The surface covered by this nanobody ran from the N-terminal loop of its target, a DUF1330 domain-containing protein from Bacteroidota, across several helices bearing both hydrophobic and charged side chains. All structures and outcomes described here were computed, and none was checked by experiment.

Target: MNLHNQISPTPDQLKALMALPKDQPVVMLNILKFNGEEGKAAYQRYLQNAMPFVKKSEGKLIWKGKALHTVIGDPDDQPDVFLLVEYPSIAHFLAMVADPGYQEVAKDRTLGLKYGGLIASGKDVAIW

Starting nanobody: QVQLQESGGGLVQAGGSLRLSCAASGSGYKIDAMGWYRQAPGKQRELVAAITSDGRTAYANSVKGRFTISRDNAANTVYLQMNSLKPEDTAVYYCNVEASPRGIWPVSYWGQGTQVTVSS

A model of the two together, with the target as the first chain:
Amino acid sequence: MNLHNQISPTPDQLKALMALPKDQPVVMLNILKFNGEEGKAAYQRYLQNAMPFVKKSEGKLIWKGKALHTVIGDPDDQPDVFLLVEYPSIAHFLAMVADPGYQEVAKDRTLGLKYGGLIASGKDVAIW
Amino acid sequence: QVQLQESGGGLVQAGGSLRLSCAASGSGYKIDAMGWYRQAPGKQRELVAAITSDGRTAYANSVKGRFTISRDNAANTVYLQMNSLKPEDTAVYYCNVEASPRGIWPVSYWGQGTQVTVSS
């Protein structure tokens, strides 16, 4: 998985997201590397200003964590922060990102990141 | 669809300057952020600089003070002025544009890349 060159989906990645079942709950796994201290500050502004839009779309920040150490894997790939945001459906997430007000505050996300991986995951405790 | 036309790469001696250009064209899209990434042989692609539609900028630490990003919103064109070039700046430079299709999340479009080679 190569996260070092991307902060937004490609057209094919967005198309694939839109092809998933839209009525199922989703947890968006954010994998974030800041562009230095200025980038970290910009991302903090983005989070503060984006939270009203997340809440409007019934999203919940259910977990956040700082990456402390790569126990297994390449340390050069270590991000700075992980966020888990739960939405009732992919349609709720898509409605948020399409909102022009959200897109305005998201300029700080663009300024803040060296990379920002985003993986849609299913909310299911029975994986096997 | 968004089409990107890159220009301005080439061979230059260390200490020299180059100016990259990338013009974005297409209908049915709003151009948001524009920027440059680079990839040296055997390395991962990395951010060089980005500029938002309202003119705010971000730079990689390795290029701050030497590179300047700018844009012409009327022409949907982004520029990278690269001064005080070093051999370690040698890479393929890719234009990156975030564009919003109607009512949909901004997506990344990538140029084909332009080679920059800095000789010592």

Residues are numbered sequentially along each chain, without an antibody numbering scheme. The binder's CDR3 lay against target P9 to L14, F93 and V97, with W105 reaching L118. CDR2 faced target K107 to L111, and the framework met H4, N5 and E38. The starting design served as the current lead.

The first variant, G103F with V107F in CDR3, was expected to hurt badly. Binder G103 had grazed target A98, while V107 had rested against P9, T10, P11 and L14. Two aromatic rings may have been too bulky here, but the variant had no reliable modelled pose to show this.

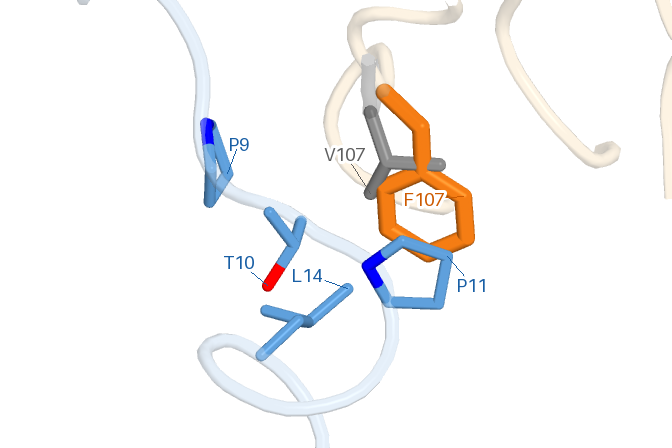
V107F is shown by target P9, T10, P11 and L14, with the old side chain gray, the new one orange and target residues blue. Here and below, any dashes link polar atoms that lie close in one sampled model; only those that persist from model to model count as bonds in the text.

D54T and Y59M, in CDR2, were also expected to do serious harm. Binder D54 had sat near the like-charged target E104, and Y59 had made a backbone hydrogen bond to target N35. Removing a repulsion seems harmless, and methionine retains a backbone, so these contacts did not explain why the binder could no longer be placed confidently.

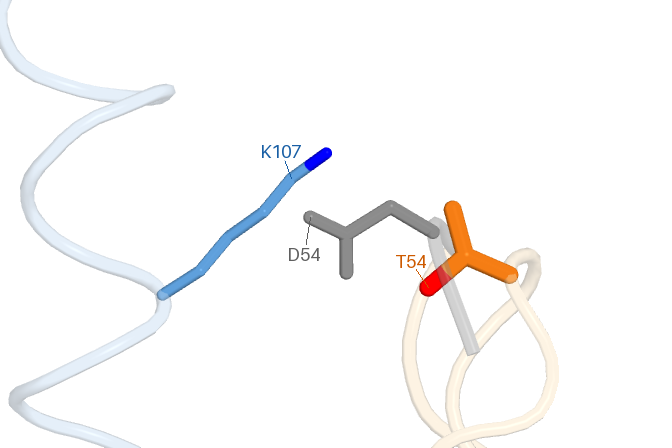
D54T is shown with target K107.

Combining G103V with I104Y was expected to hurt. Valine, like glycine, only brushed target A98. Tyrosine gave up the isoleucine's packing on target L14 and gained a backbone hydrogen bond to Q103. The lost hydrophobic contact or the loop's reduced flexibility could have been responsible.

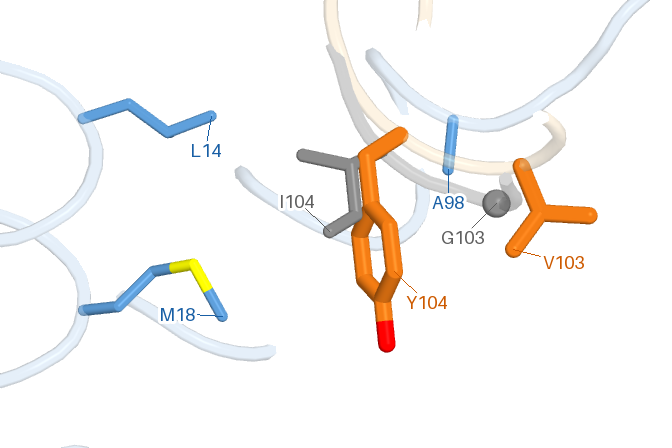
I104Y and G103V are shown with target L14, M18 and A98.

For E98V with V107T, the expected harm was large. Valine still touched target S8 but could not reproduce the glutamate's hydrogen bonds to S8 and T110, while T107 lost target P11. Binder I104 exchanged L14 for a backbone bond to Q103, and binder K30 approached the like-charged target K107. The missing glutamate bonds were a plausible cause.

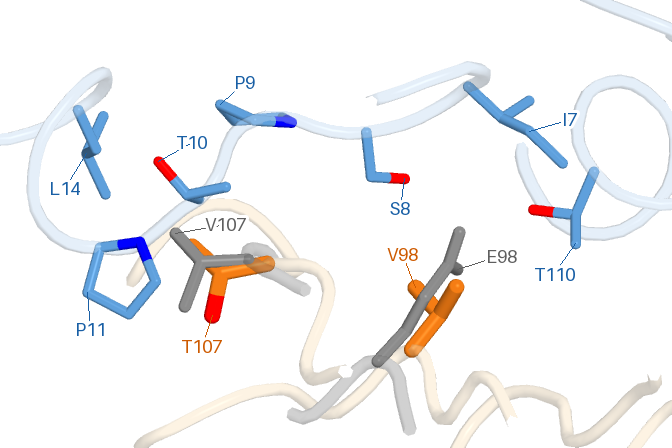
V107T and E98V are shown with target I7 to P11, L14 and T110.

P106L plus V107L was expected to make little difference. Binder L106 lay against target Q103 as proline had, and L107 held P9, P11 and L14 but not T10. Binder D32 picked up packing on target K107, and S100 a hydrogen bond to Q103. These hydrophobic replacements appeared tolerable, but the current lead stayed.

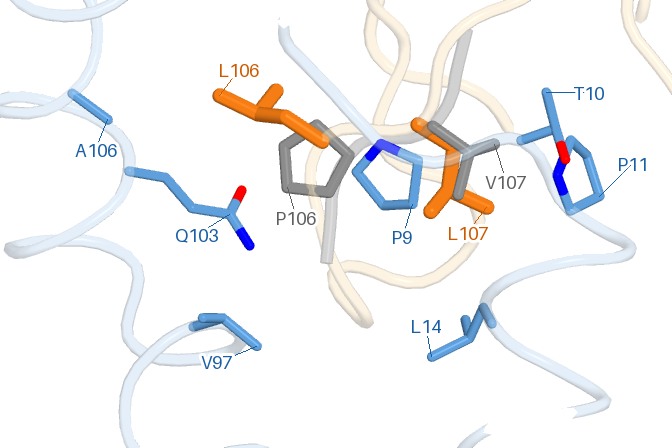
V107L and P106L are shown with target P9 to P11, L14, V97, Q103 and A106.

The variant carrying R56E and S108Q was expected to hurt severely. Binder R56, although near the positive target R45, had formed a salt bridge with D108 and leaned on L111. Binder S108 had bonded to target P9 backbone to backbone. No dependable pose emerged, possibly because glutamate would repel the aspartate that arginine had attracted.

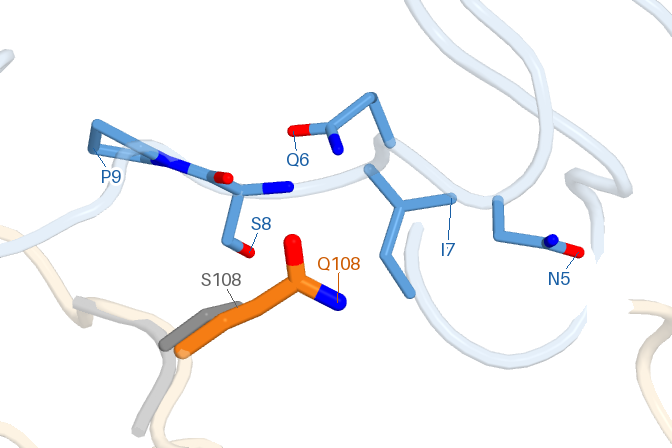
S108Q is shown along target N5 to P9.

A58Y together with I104R was expected to be strongly harmful. Tyrosine met target N35 in place of the alanine's partner, L111, and neighbouring binder Y59 lost its bond to N35. Arginine traded target L14 for M18, and both it and binder S100 hydrogen-bonded to Q103. A bulky ring may have displaced CDR2, or a charge may have suited the hydrophobic patch poorly.

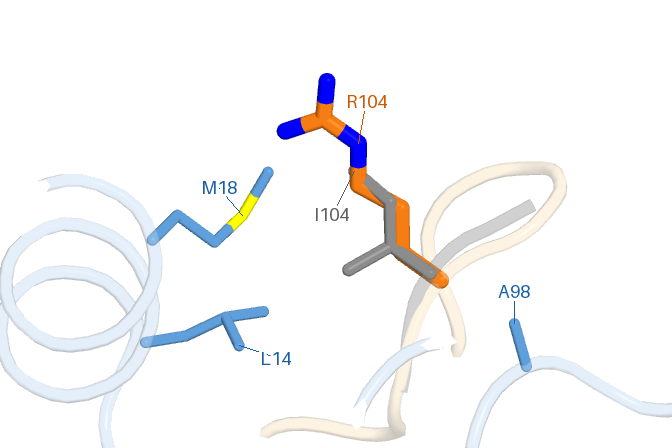
I104R is shown with target L14, M18 and A98.

With R56Y and S108M, the model again expected a great deal of harm and offered no trustworthy pose. Tyrosine could not replace the salt bridge to target D108, and methionine might have crowded the backbone pairing with target P9. Either could have accounted for the result.

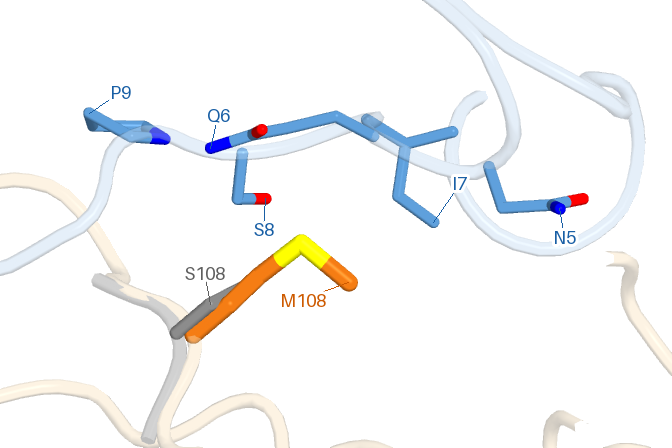
S108M is shown along target N5 to P9.

R56N and T57D were expected to hurt heavily. Binder T57 had barely reached target L111, and the variant's position on the target was uncertain. The pair removed a positive charge and added a negative one near target D108, probably a poor electrostatic match.

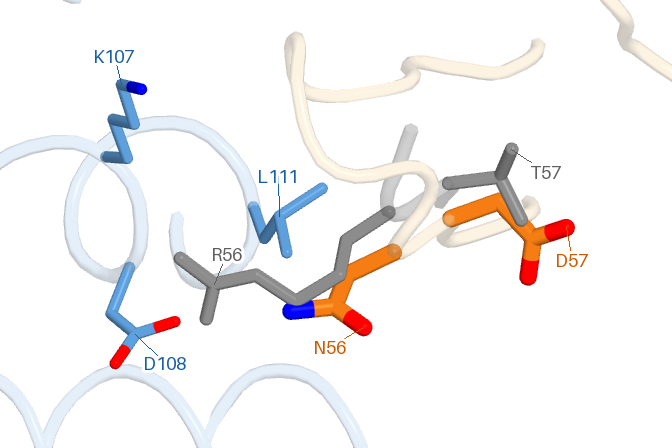
R56N and T57D are shown with target K107, D108 and L111.

D32F, in CDR1, combined with S108A was expected to help. The aspartate had lacked a steady partner, whereas phenylalanine packed against target Q103. Alanine preserved the backbone bond to target P9, which needs no side-chain hydroxyl, and binder I104 gained a backbone bond to Q103. The ring plausibly filled unused space, although neither substitution was tried alone. This variant became the current lead.

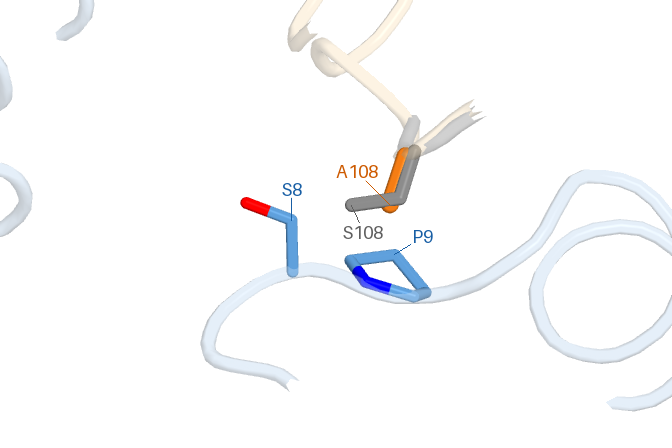
S108A is shown with target S8 and P9.

Adding A33R and V107P to that design was expected to hurt. Arginine reached target I7 and T110, where alanine had only skimmed T110, but binder E98 lost its hydrogen bond to that threonine. Proline no longer touched target P9. The new packing apparently failed to compensate for the contacts it accompanied being lost.

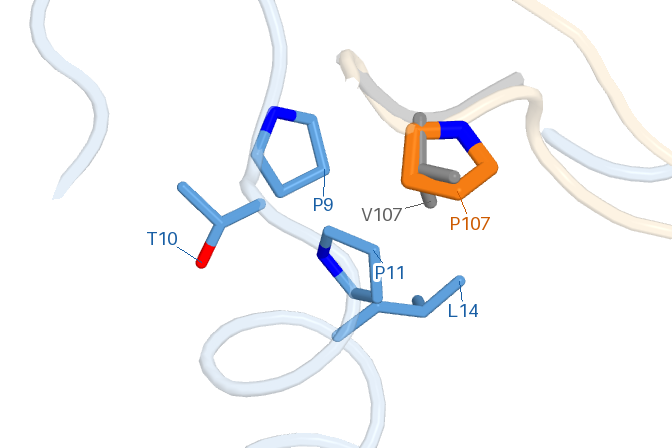
V107P is shown with target P9, T10, P11 and L14.

A large penalty was expected from T52D with W105F. Aspartate kept the threonine's contact with target L111 but lost K107, which formed a salt bridge with binder D54. Phenylalanine retained target P9, L14, F93 and V97 yet fell short of L118. Binder A58 and E98 also lost their packing on L111 and S8, respectively. A smaller ring and a charge beside leucine could both have loosened the fit.

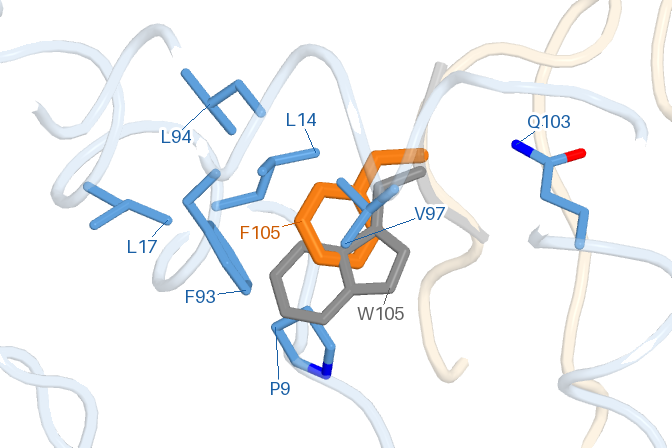
W105F is shown with target P9, L14, L17, F93, L94, V97 and Q103.

R56T paired with V107L was expected to hurt greatly. Threonine still touched target L111 but could not make the salt bridge to D108. Leucine again lost target T10, while binder E98 gained packing on T110. Since V107L had been tolerated in an earlier pairing, losing the arginine was the likelier cause.

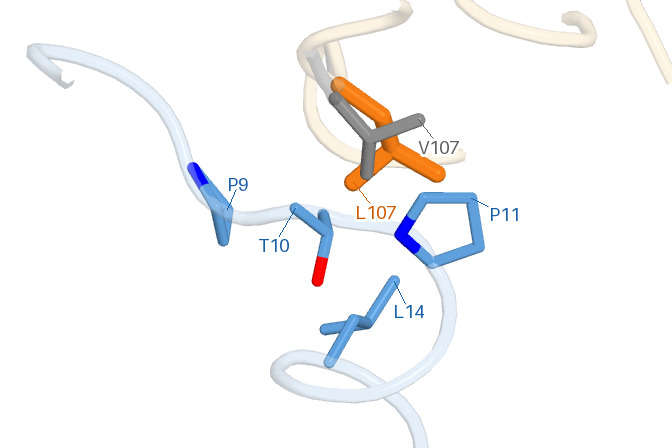
V107L is shown with target P9, T10, P11 and L14.

The substitutions T52V and I104M were expected to help. Valine, shaped like threonine but nonpolar, kept target K107 and L111 and added T110. Methionine retained the backbone bond to target Q103 and extended to M18. Both may have improved hydrophobic packing, though their shares could not be separated. They were carried into the current lead.

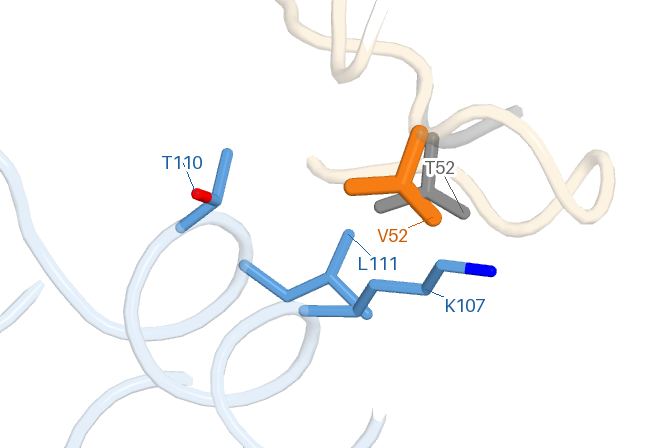
T52V is shown with target K107, T110 and L111.

G103A with V107T was expected to neither help nor hurt, and was not kept. Alanine still grazed target A98, and threonine matched the valine's contacts. Binder Y37 lost target N5 and M104 lost M18, suggesting that neither contact was essential. The tolerance of threonine here also pointed to E98V as the likelier problem in the earlier V107T variant.

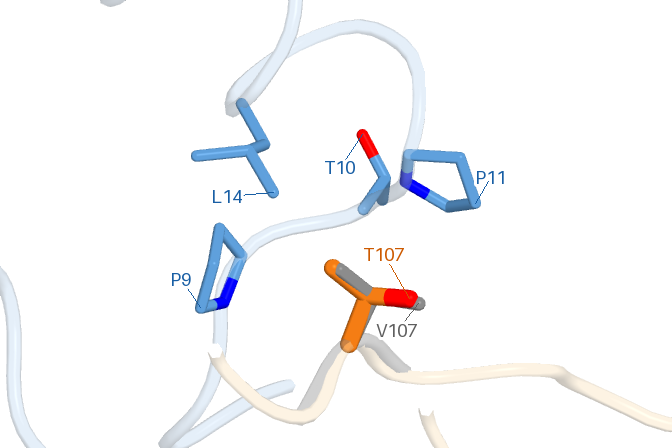
V107T is shown with target P9, T10, P11 and L14.

The best design therefore carried D32F, T52V, I104M and S108A. It was predicted to improve on the start, with a confidently modelled interface in which F32 lay against target Q103, A106 and K107.

Final nanobody: QVQLQESGGGLVQAGGSLRLSCAASGSGYKIFAMGWYRQAPGKQRELVAAIVSDGRTAYANSVKGRFTISRDNAANTVYLQMNSLKPEDTAVYYCNVEASPRGMWPVAYWGQGTQVTVSS

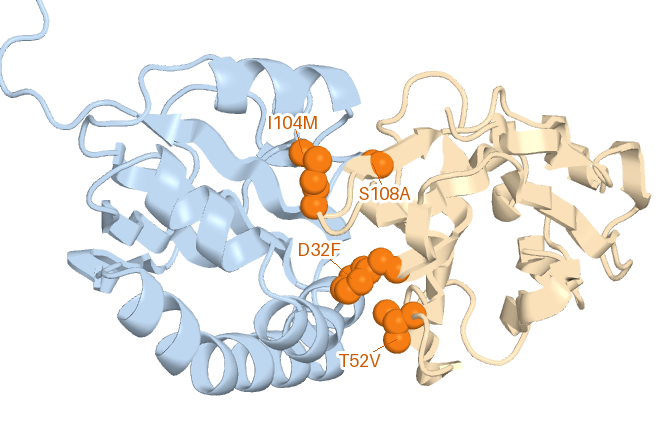
The final complex is shown with the target pale blue, the binder pale orange and the substituted side chains as orange spheres.

For this target, the predictions favored hydrophobic packing supported by well-placed polar partners. On the binder, that meant tryptophan at 105 spanning target P9, L14, F93, V97 and L118, arginine at 56 facing target D108, and glutamate at 98 bonding to target S8 and T110. They also favored an aromatic ring at binder position 32, valine at 52, a flexible hydrophobic chain at 104 and a modest side chain such as valine at 107, with small residues at 58, 103 and 108. They argued against replacing binder R56 or E98, shrinking W105, adding acidic residues to CDR2 or enlarging those small positions much. Because every substitution came in a pair, each of these preferences remained an inference.